# A two-helix minibinder on a Sulfurifustis variabilis lipoprotein

Our starting design was a 63-residue minibinder, a short loop followed by two helices, lying across a largely β-stranded face of its target, a protein annotated as "lipoprotein transmembrane" from Sulfurifustis variabilis. Every structure here was predicted, and every verdict on binding came from computing how good that interface looked, not from experiment.

Target sequence: MGLGSRTSIVALAVFVCTPAWAQDIEGVHVPDAVLLDGTRLVLNGAGVRRHYFFDVYVAALYLTRQADTPEAAMAAPMPKRIRLHLLRDVAAEDMVNESLERFRANASETAYAQLCDRVEAFRSAFPDLRAGDEASVDLVPEGTEIWVNGWLLTEIPGEDFQEAVLKVWLGDGAADQRLKQAMLGRW

Starting binder: QRRRRISARTDDEEFEAFEALLEELERNGASPAALARLREAMYERLQQRRERYRELRRQQRRQ

Computed backbone of the complex, before any changes:
């Protein structure tokens, strides 16, 4: 008697409560797909960047098809997008210094020497950001684009730089391993 | 309303709304060929708009 009723109630409640009329990552809407230059990109995975005790942003990786390893994501066809939704105010210097450390952590000395001027361009592109702001790092055949709140702020050439910027989130030297796994669709 | 600047700010919302409309049309029996044509037209429109945003930004940097 009670076993059937209990099981049915739990199953029904989960089913009824899971239809996603809202995206549930910290109250941030994360679309299942976006359009970039006429190409539909699918959400590969999304997660929260934490720093110490703070949730800083929601990051979402968009690819033309699912990839569950860093190597597969880097090998996926272009275009690609990393979409960021800020959960708190972040000074441009703080956001970029973290990213600079990640560029260095994921590159050999020789590779970094080839990248360093472009890493500085990436570093200097970001304004101070506010909670609710959206940024994207778009990888297109012409290069890497930085968009903030719908405005194109900078364009950085080179496929070598595109790989380097993906490694900021997906490389062995990424600062937030749980976020990396979430962006790869692994939790 | 103050000054409006051209930006890509609404492109994702338009894309989502359009995809939802296509799903509703499909549930109501629209043909796959009609849906494909509508999708292609929207994809081209948003692509052209993004190219225009790039052109405007590049012009601003030269000034």

The binder's loop and the start of helix 1 rested by the target's Gly150 and Trp151. Along helix 1, Asp12, Glu16 and Glu19 met the target's Arg81, His29 and Arg40. The binder's Phe15, Tyr43 and Leu46 gathered around target Leu35. Helix 2 then crossed target Trp147, offering arginines to the acidic Asp37, Asp138, Glu145 and Glu155.

Each variant was compared with the parent sequence, meaning the best design up to that point.

## The Leu35 patch and the Leu152–Glu155 strand

We began with F15V+R57D+R61A, and the modelled interaction got much weaker, with no reliable pose. The binder's Phe15 had covered target Ala33, Val34, Leu35 and Arg40, a span valine is probably too small for. Binder Arg57 had hydrogen-bonded to the target's backbone, and Arg61 had paired with target Glu155. The variant removed both positive charges and added a negative one near that glutamate.

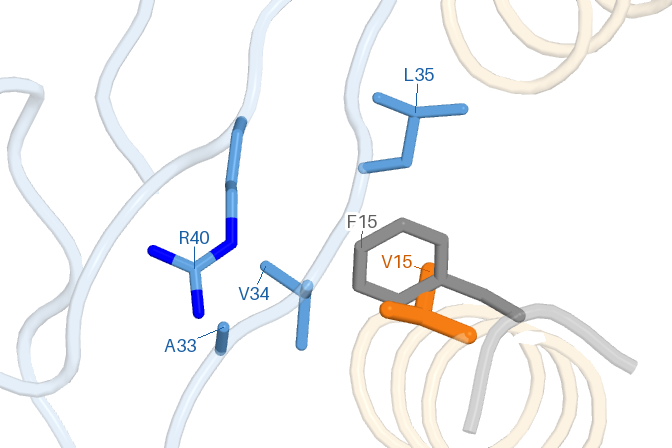
F15V laid onto the parent's pose, with the old side chain in gray, the new one in orange, and target Ala33, Val34, Leu35 and Arg40 in blue. Throughout, dashed lines are the polar contacts of just the one model drawn; some don't hold up in repeat predictions, and the text doesn't count them.

With Q1V+E26A+Q47A+R57F, the modelled interaction grew stronger. Binder positions 1 and 26 had no lasting contact, while Ala47 stayed against target Asp37 and let go of Gly38. Phe57 gave up the arginine's backbone hydrogen bonds but lay along target Leu152, Leu153, Thr154 and Glu155. That broader packing was the likeliest benefit, though it was not tested alone. This became the parent sequence.

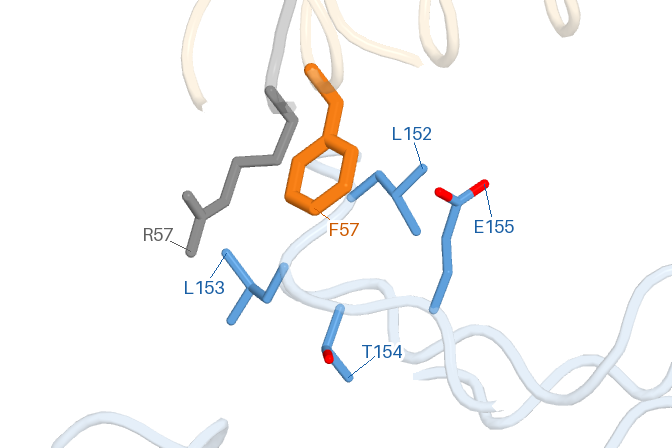
R57F beside target Leu152, Leu153, Thr154 and Glu155.

Next came A20M+Y43A+R54H+F57M, which greatly weakened the modelled interaction and left its placement uncertain. Binder Ala20 had been clear of the target, but Tyr43 had rested on target Leu35 and Gly38, and Arg54 had formed salt bridges with target Asp37 and Glu145. Histidine is shorter and mostly uncharged, so the variant probably sacrificed that pairing along with the rings at 43 and 57.

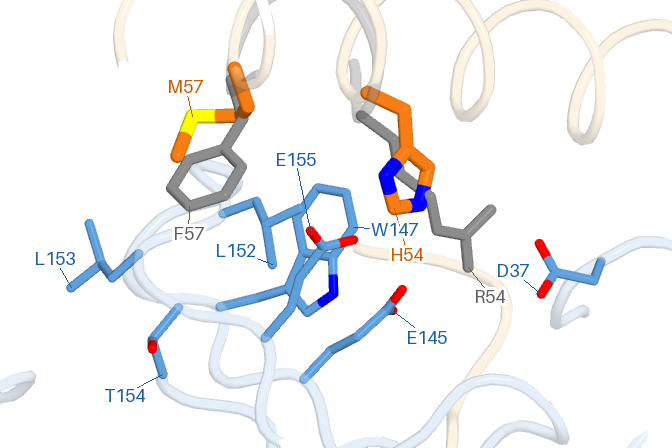
R54H+F57M laid onto the parent's pose, near target Asp37, Glu145, Trp147 and Leu152 through Glu155.

## The loop and the acidic side of helix 1

I6V+E23A+R52A left the modelled interaction essentially unchanged. None of these binder positions touched the target consistently, before or after, and the loss of packing between binder Ser7 and target Gly150 had no evident cost. The parent sequence stayed.

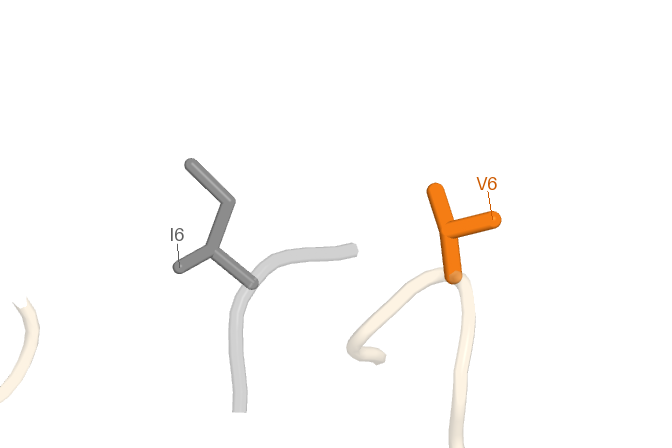
I6V with the old binder laid onto the new pose, and no target residue near enough to draw.

For R5Q+D12N+E16D, the modelled interaction was far weaker. Binder Gln5 packed on target Trp151, which the arginine had only grazed. Asn12 reduced a salt bridge with target Arg81 to a neutral hydrogen bond, and the shorter Asp16 still hydrogen-bonded to target His29 but no longer packed on it. The binder shifted, and its Asp11 took up Arg81, apparently without making up the difference.

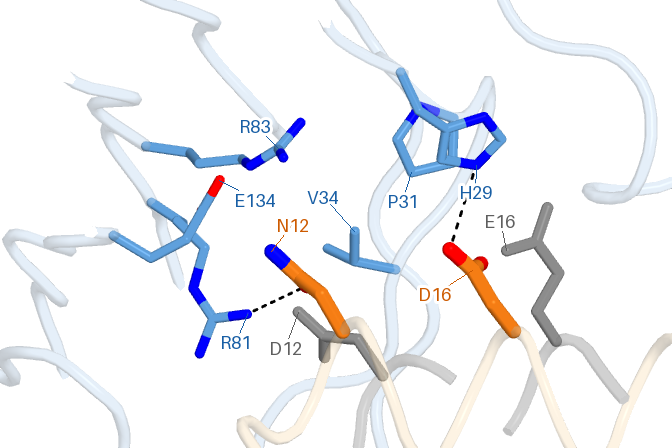
D12N+E16D among target His29, Pro31, Val34, Arg81, Arg83 and Glu134.

The variant E16R+E19D+R50E+Y53S also made the modelled interaction much weaker. The binder adopted a different pose, its Arg16 leaving target His29 for Glu134 and its Asp19 leaving target Arg40 for His29. Binder Arg50 had paired with target Asp37, Asp138 and Glu145, whereas Glu50 paired with target Arg81. Ser53 still touched target Trp147. The reversed charges seemed to favor a different, poorer fit.

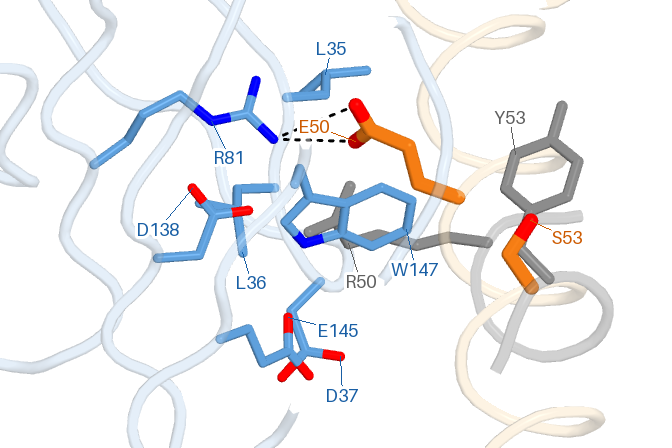
R50E+Y53S near target Asp37, Arg81, Asp138, Glu145 and Trp147.

## Helix 2, from Leu35 across Trp147 to Glu155

Under E19D+Y43K+L46K, the modelled interaction weakened sharply, and no dependable pose emerged. Binder Tyr43 and Leu46 had both covered target Leu35, and lysines would bring charge to that greasy surface, close to target Arg40. Shortening binder Glu19 may also have strained its salt bridge with that arginine.

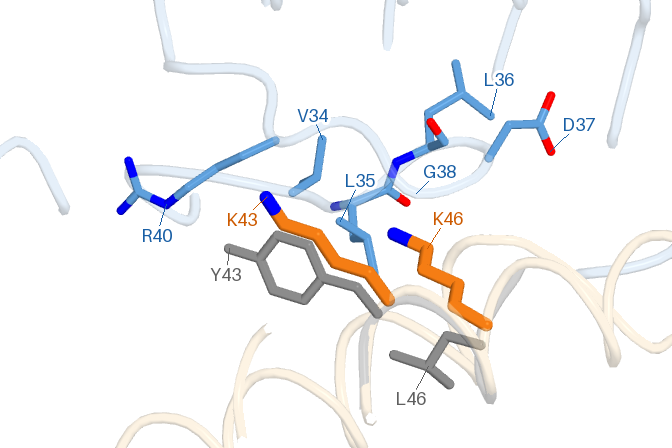
Y43K+L46K laid onto the parent's pose, around target Leu35, Gly38 and Arg40.

Y53A+R54I+F57Y+R58L gave a far weaker modelled interaction. Much of the packing survived, with binder Ala53 and Ile54 on target Trp147, and Tyr57 even hydrogen-bonded to the backbone of target Glu155. However, the salt bridges from binder position 54 to target Asp37 and Glu145 were gone, as was the one from 58 to Glu155. Hydrophobic contact appeared to be a poor replacement for charge here.

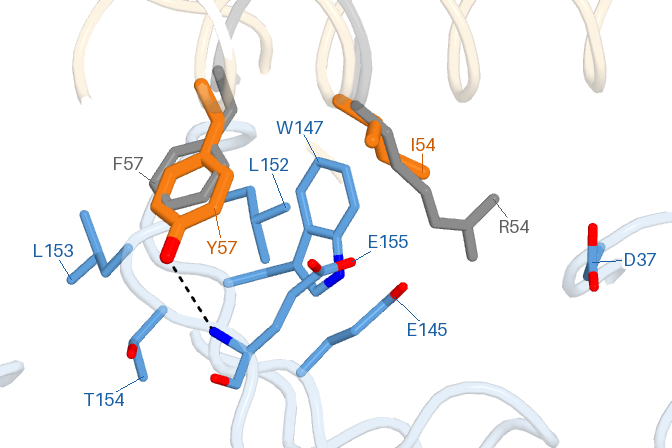
R54I+F57Y against target Asp37, Glu145, Trp147 and Leu152 through Glu155.

When I6R+S7G+A8P+Y43I went in, the modelled interaction got weaker. Binder Ile43 kept the tyrosine's partners, target Leu35 and Gly38, and position 6 remained free. But the pose shifted, and binder Gly7 and Pro8 lost their hold around target Trp147, Gly150 and Trp151. Ala8 had made a backbone hydrogen bond with Gly150, and proline, which has no amide hydrogen and restricts the chain, plausibly disrupted it.

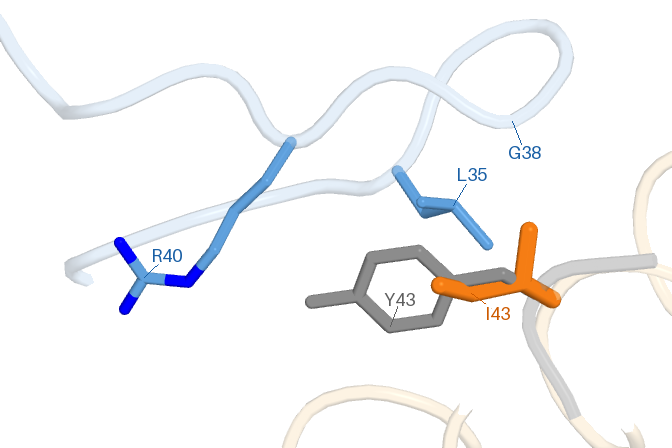
Y43I next to target Leu35, Gly38 and Arg40.

A weaker modelled interaction followed E23I+R50L+R58K as well. Binder position 23 stayed off the target. Leu50 packed on target Asp37 and Trp147 but could not reproduce the arginine's salt bridges, and Lys58 only brushed target Glu155. The variant removed a possible repulsion between binder Arg50 and target Arg81, but the lost attractions presumably mattered more.

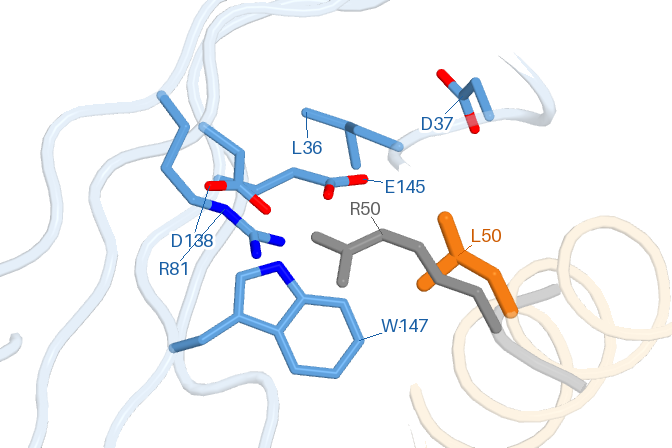
R50L among target Leu36, Asp37, Arg81, Asp138, Glu145 and Trp147.

With A47H+R54H+F57V, the modelled interaction became much weaker. Binder His47 gained a hydrogen bond to the backbone of target Gly38. His54, though, offered only a hydrogen bond to target Glu145 in place of the salt bridges, and Val57 hardly reached target Leu152. Binder Arg61 picked up backbone hydrogen bonds on that strand, which seemingly could not replace the lost charge and ring.

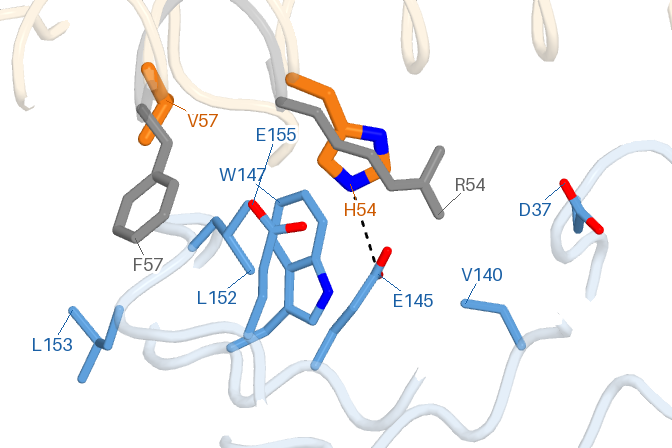
R54H+F57V near target Asp37, Glu145, Trp147, Leu152 and Glu155.

E19Q+F57G+R58I weakened the modelled interaction considerably. Binder Gln19 held target Arg40 through a hydrogen bond instead of a salt bridge, and Ile58 exchanged target Glu155 for packing on Leu152. Gly57, lacking a side chain, left the strand largely uncovered, and glycine may also have loosened the helix.

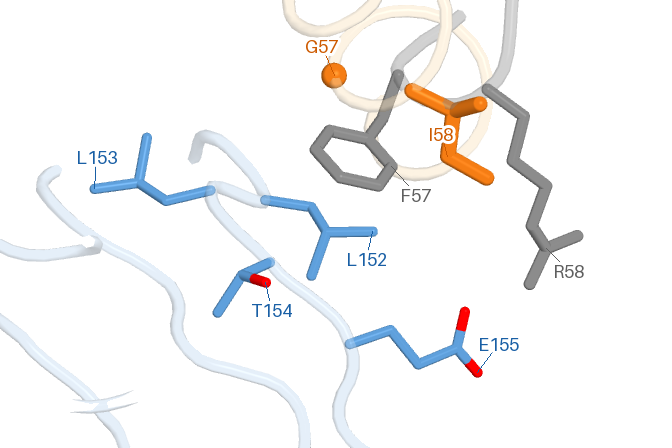
F57G+R58I alongside target Leu152, Leu153, Thr154 and Glu155.

The modelled interaction was also far weaker with R9Y+D12E+R27Q+F57L. Binder Leu57 retained all the phenylalanine's partners, and position 27 made no contact. Tyr9 lost the arginine's contact with target Asn149. The longer Glu12 paired with target Arg83 as well as Arg81, but came close to the like-charged Glu134, and the pose shifted. Helix 1 may have been the trouble, although the contacts did not settle it.

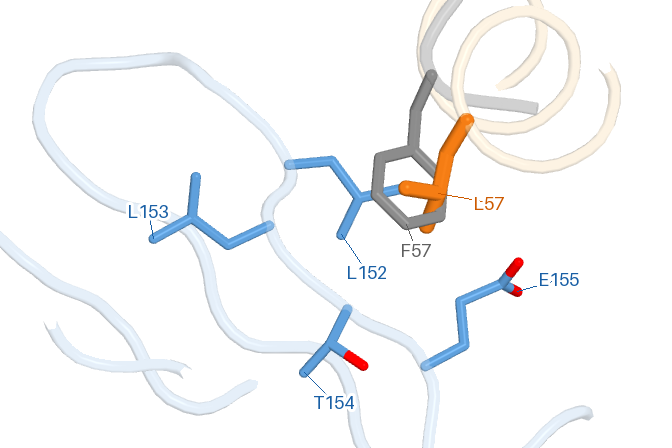
F57L against target Leu152, Leu153, Thr154 and Glu155.

F15Y+R50L+Y53E+R54E produced a much weaker modelled interaction, without a trustworthy pose. Binder Arg50 and Arg54 had served the target's cluster of Asp37, Asp138 and Glu145. Removing both and adding glutamates probably turned attraction into repulsion. Binder position 53 also lost the ring that had rested on target Trp147, and any effect of the extra hydroxyl at 15 could not be separated out.

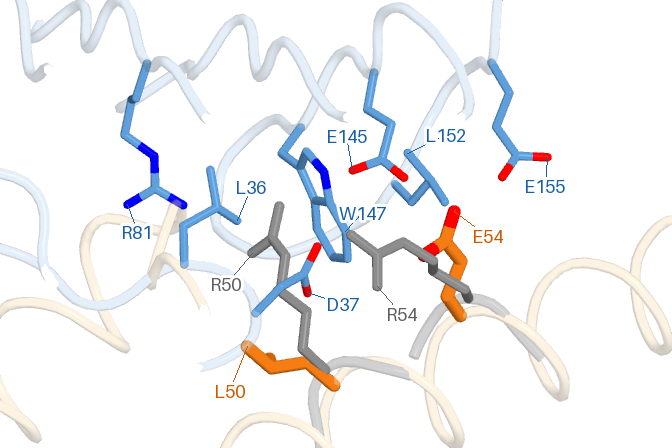
R54E+R50L laid onto the parent's pose, near target Asp37, Arg81, Glu145 and Trp147.

After D11E+E23A+Y43R, the modelled interaction was again far weaker. Binder positions 11 and 23 had no regular contact, and E23A had already appeared in a variant that changed little. That cast suspicion on Arg43. It still touched target Leu35 and Gly38, so the contacts alone did not explain the drop, but a flexible, charged chain may suit that patch less well than a ring.

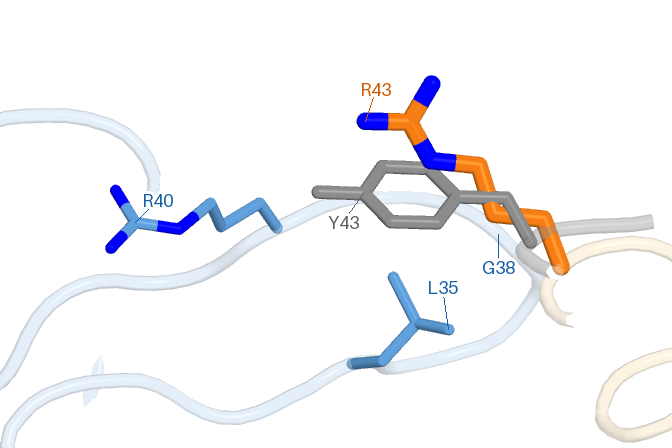
Y43R beside target Leu35, Gly38 and Arg40.

## The rim of the interface and helix 1

We then came to I6V+E14L+M42F, where the modelled interaction got stronger. Binder Val6 just grazed target Trp151, Leu14 made no contact, and Phe42 lost the methionine's faint touch on target Leu35. Elsewhere, binder Arg9 gained a salt bridge with target Glu134, while Arg50 lost its bridge to target Glu145. Direct contacts hardly explained the gain, and the new hydrophobic residues may have steadied the binder's own fold. This variant became the parent sequence.

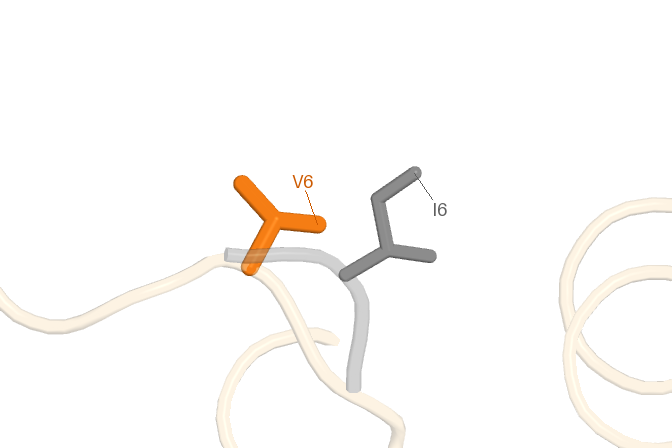
I6V with the old binder laid onto the new pose, and no target residue within drawing range.

R4L+E16A+Y43N made the modelled interaction much weaker. Binder Ala16 lost target His29 and Pro31, and the small, polar Asn43 kept target Leu35 but not Gly38. The pose shifted, with binder Leu4 settling on target Trp151 and Ala8 leaving target Trp147. New backbone hydrogen bonds formed around the loop, but apparently did not offset the losses on the helices.

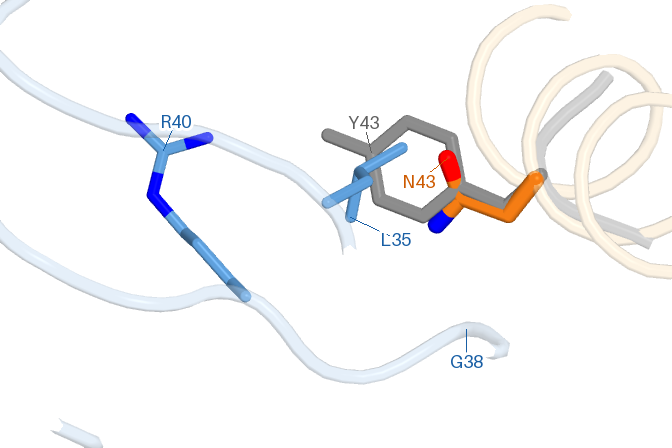
Y43N near target Leu35, Gly38 and Arg40.

With D12E+E16N+Y53W+R54T, the modelled interaction weakened greatly, and the binder could not be placed with confidence. The substitutions altered the binder residues that had met target Arg81, His29 and Trp147. Thr54 also lacked the length and charge to pair with target Asp37 and Glu145, a likely contributor, though not an isolated one.

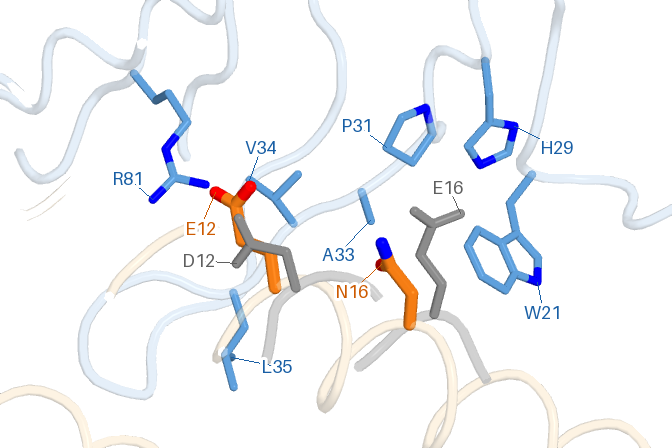
E16N+D12E laid onto the parent's pose, near target His29, Pro31, Val34 and Arg81.

## The interface as a whole

The best design carried Q1V+I6V+E14L+E26A+M42F+Q47A+R57F. Its modelled interaction was much stronger than that of the start, and its interface was confidently predicted.

Final binder: VRRRRVSARTDDELFEAFEALLEELARNGASPAALARLREAFYERLAQRRERYRELFRQQRRQ

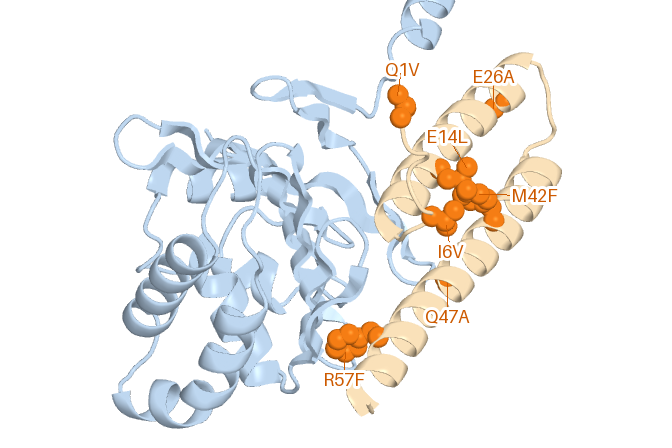
The final complex, with the target in pale blue, the binder in pale orange, and side chains that differ from the start as orange spheres.

So what did this target want? Substitutions always came in groups, so the lessons were patterns across variants.

The predictions favored hydrophobic cover for target Leu35, supplied by binder Phe15, Tyr43 and Leu46. Every variant that replaced Tyr43 fared worse. They also favored a broad side chain at binder position 57, with phenylalanine in the best design, along target Leu152 to Glu155, and the ring of binder Tyr53 on target Trp147.

Around those patches, they favored matched charges. Binder Arg50 and Arg54 served target Asp37, Asp138 and Glu145, while Arg58 and Arg61 served target Glu155. On helix 1, Asp12, Glu16 and Glu19 suited target Arg81, His29 and Arg40, and Arg9 reached target Glu134. Binder Ser7 and Ala8 fitted closely against target Gly150.

The predictions argued against charge on the Leu35 patch, tiny residues at binder position 57, proline at 8, and neutralizing, reversing or resizing the paired charges. New contacts gained in a shifted pose never compensated, in these models, for the ones given up.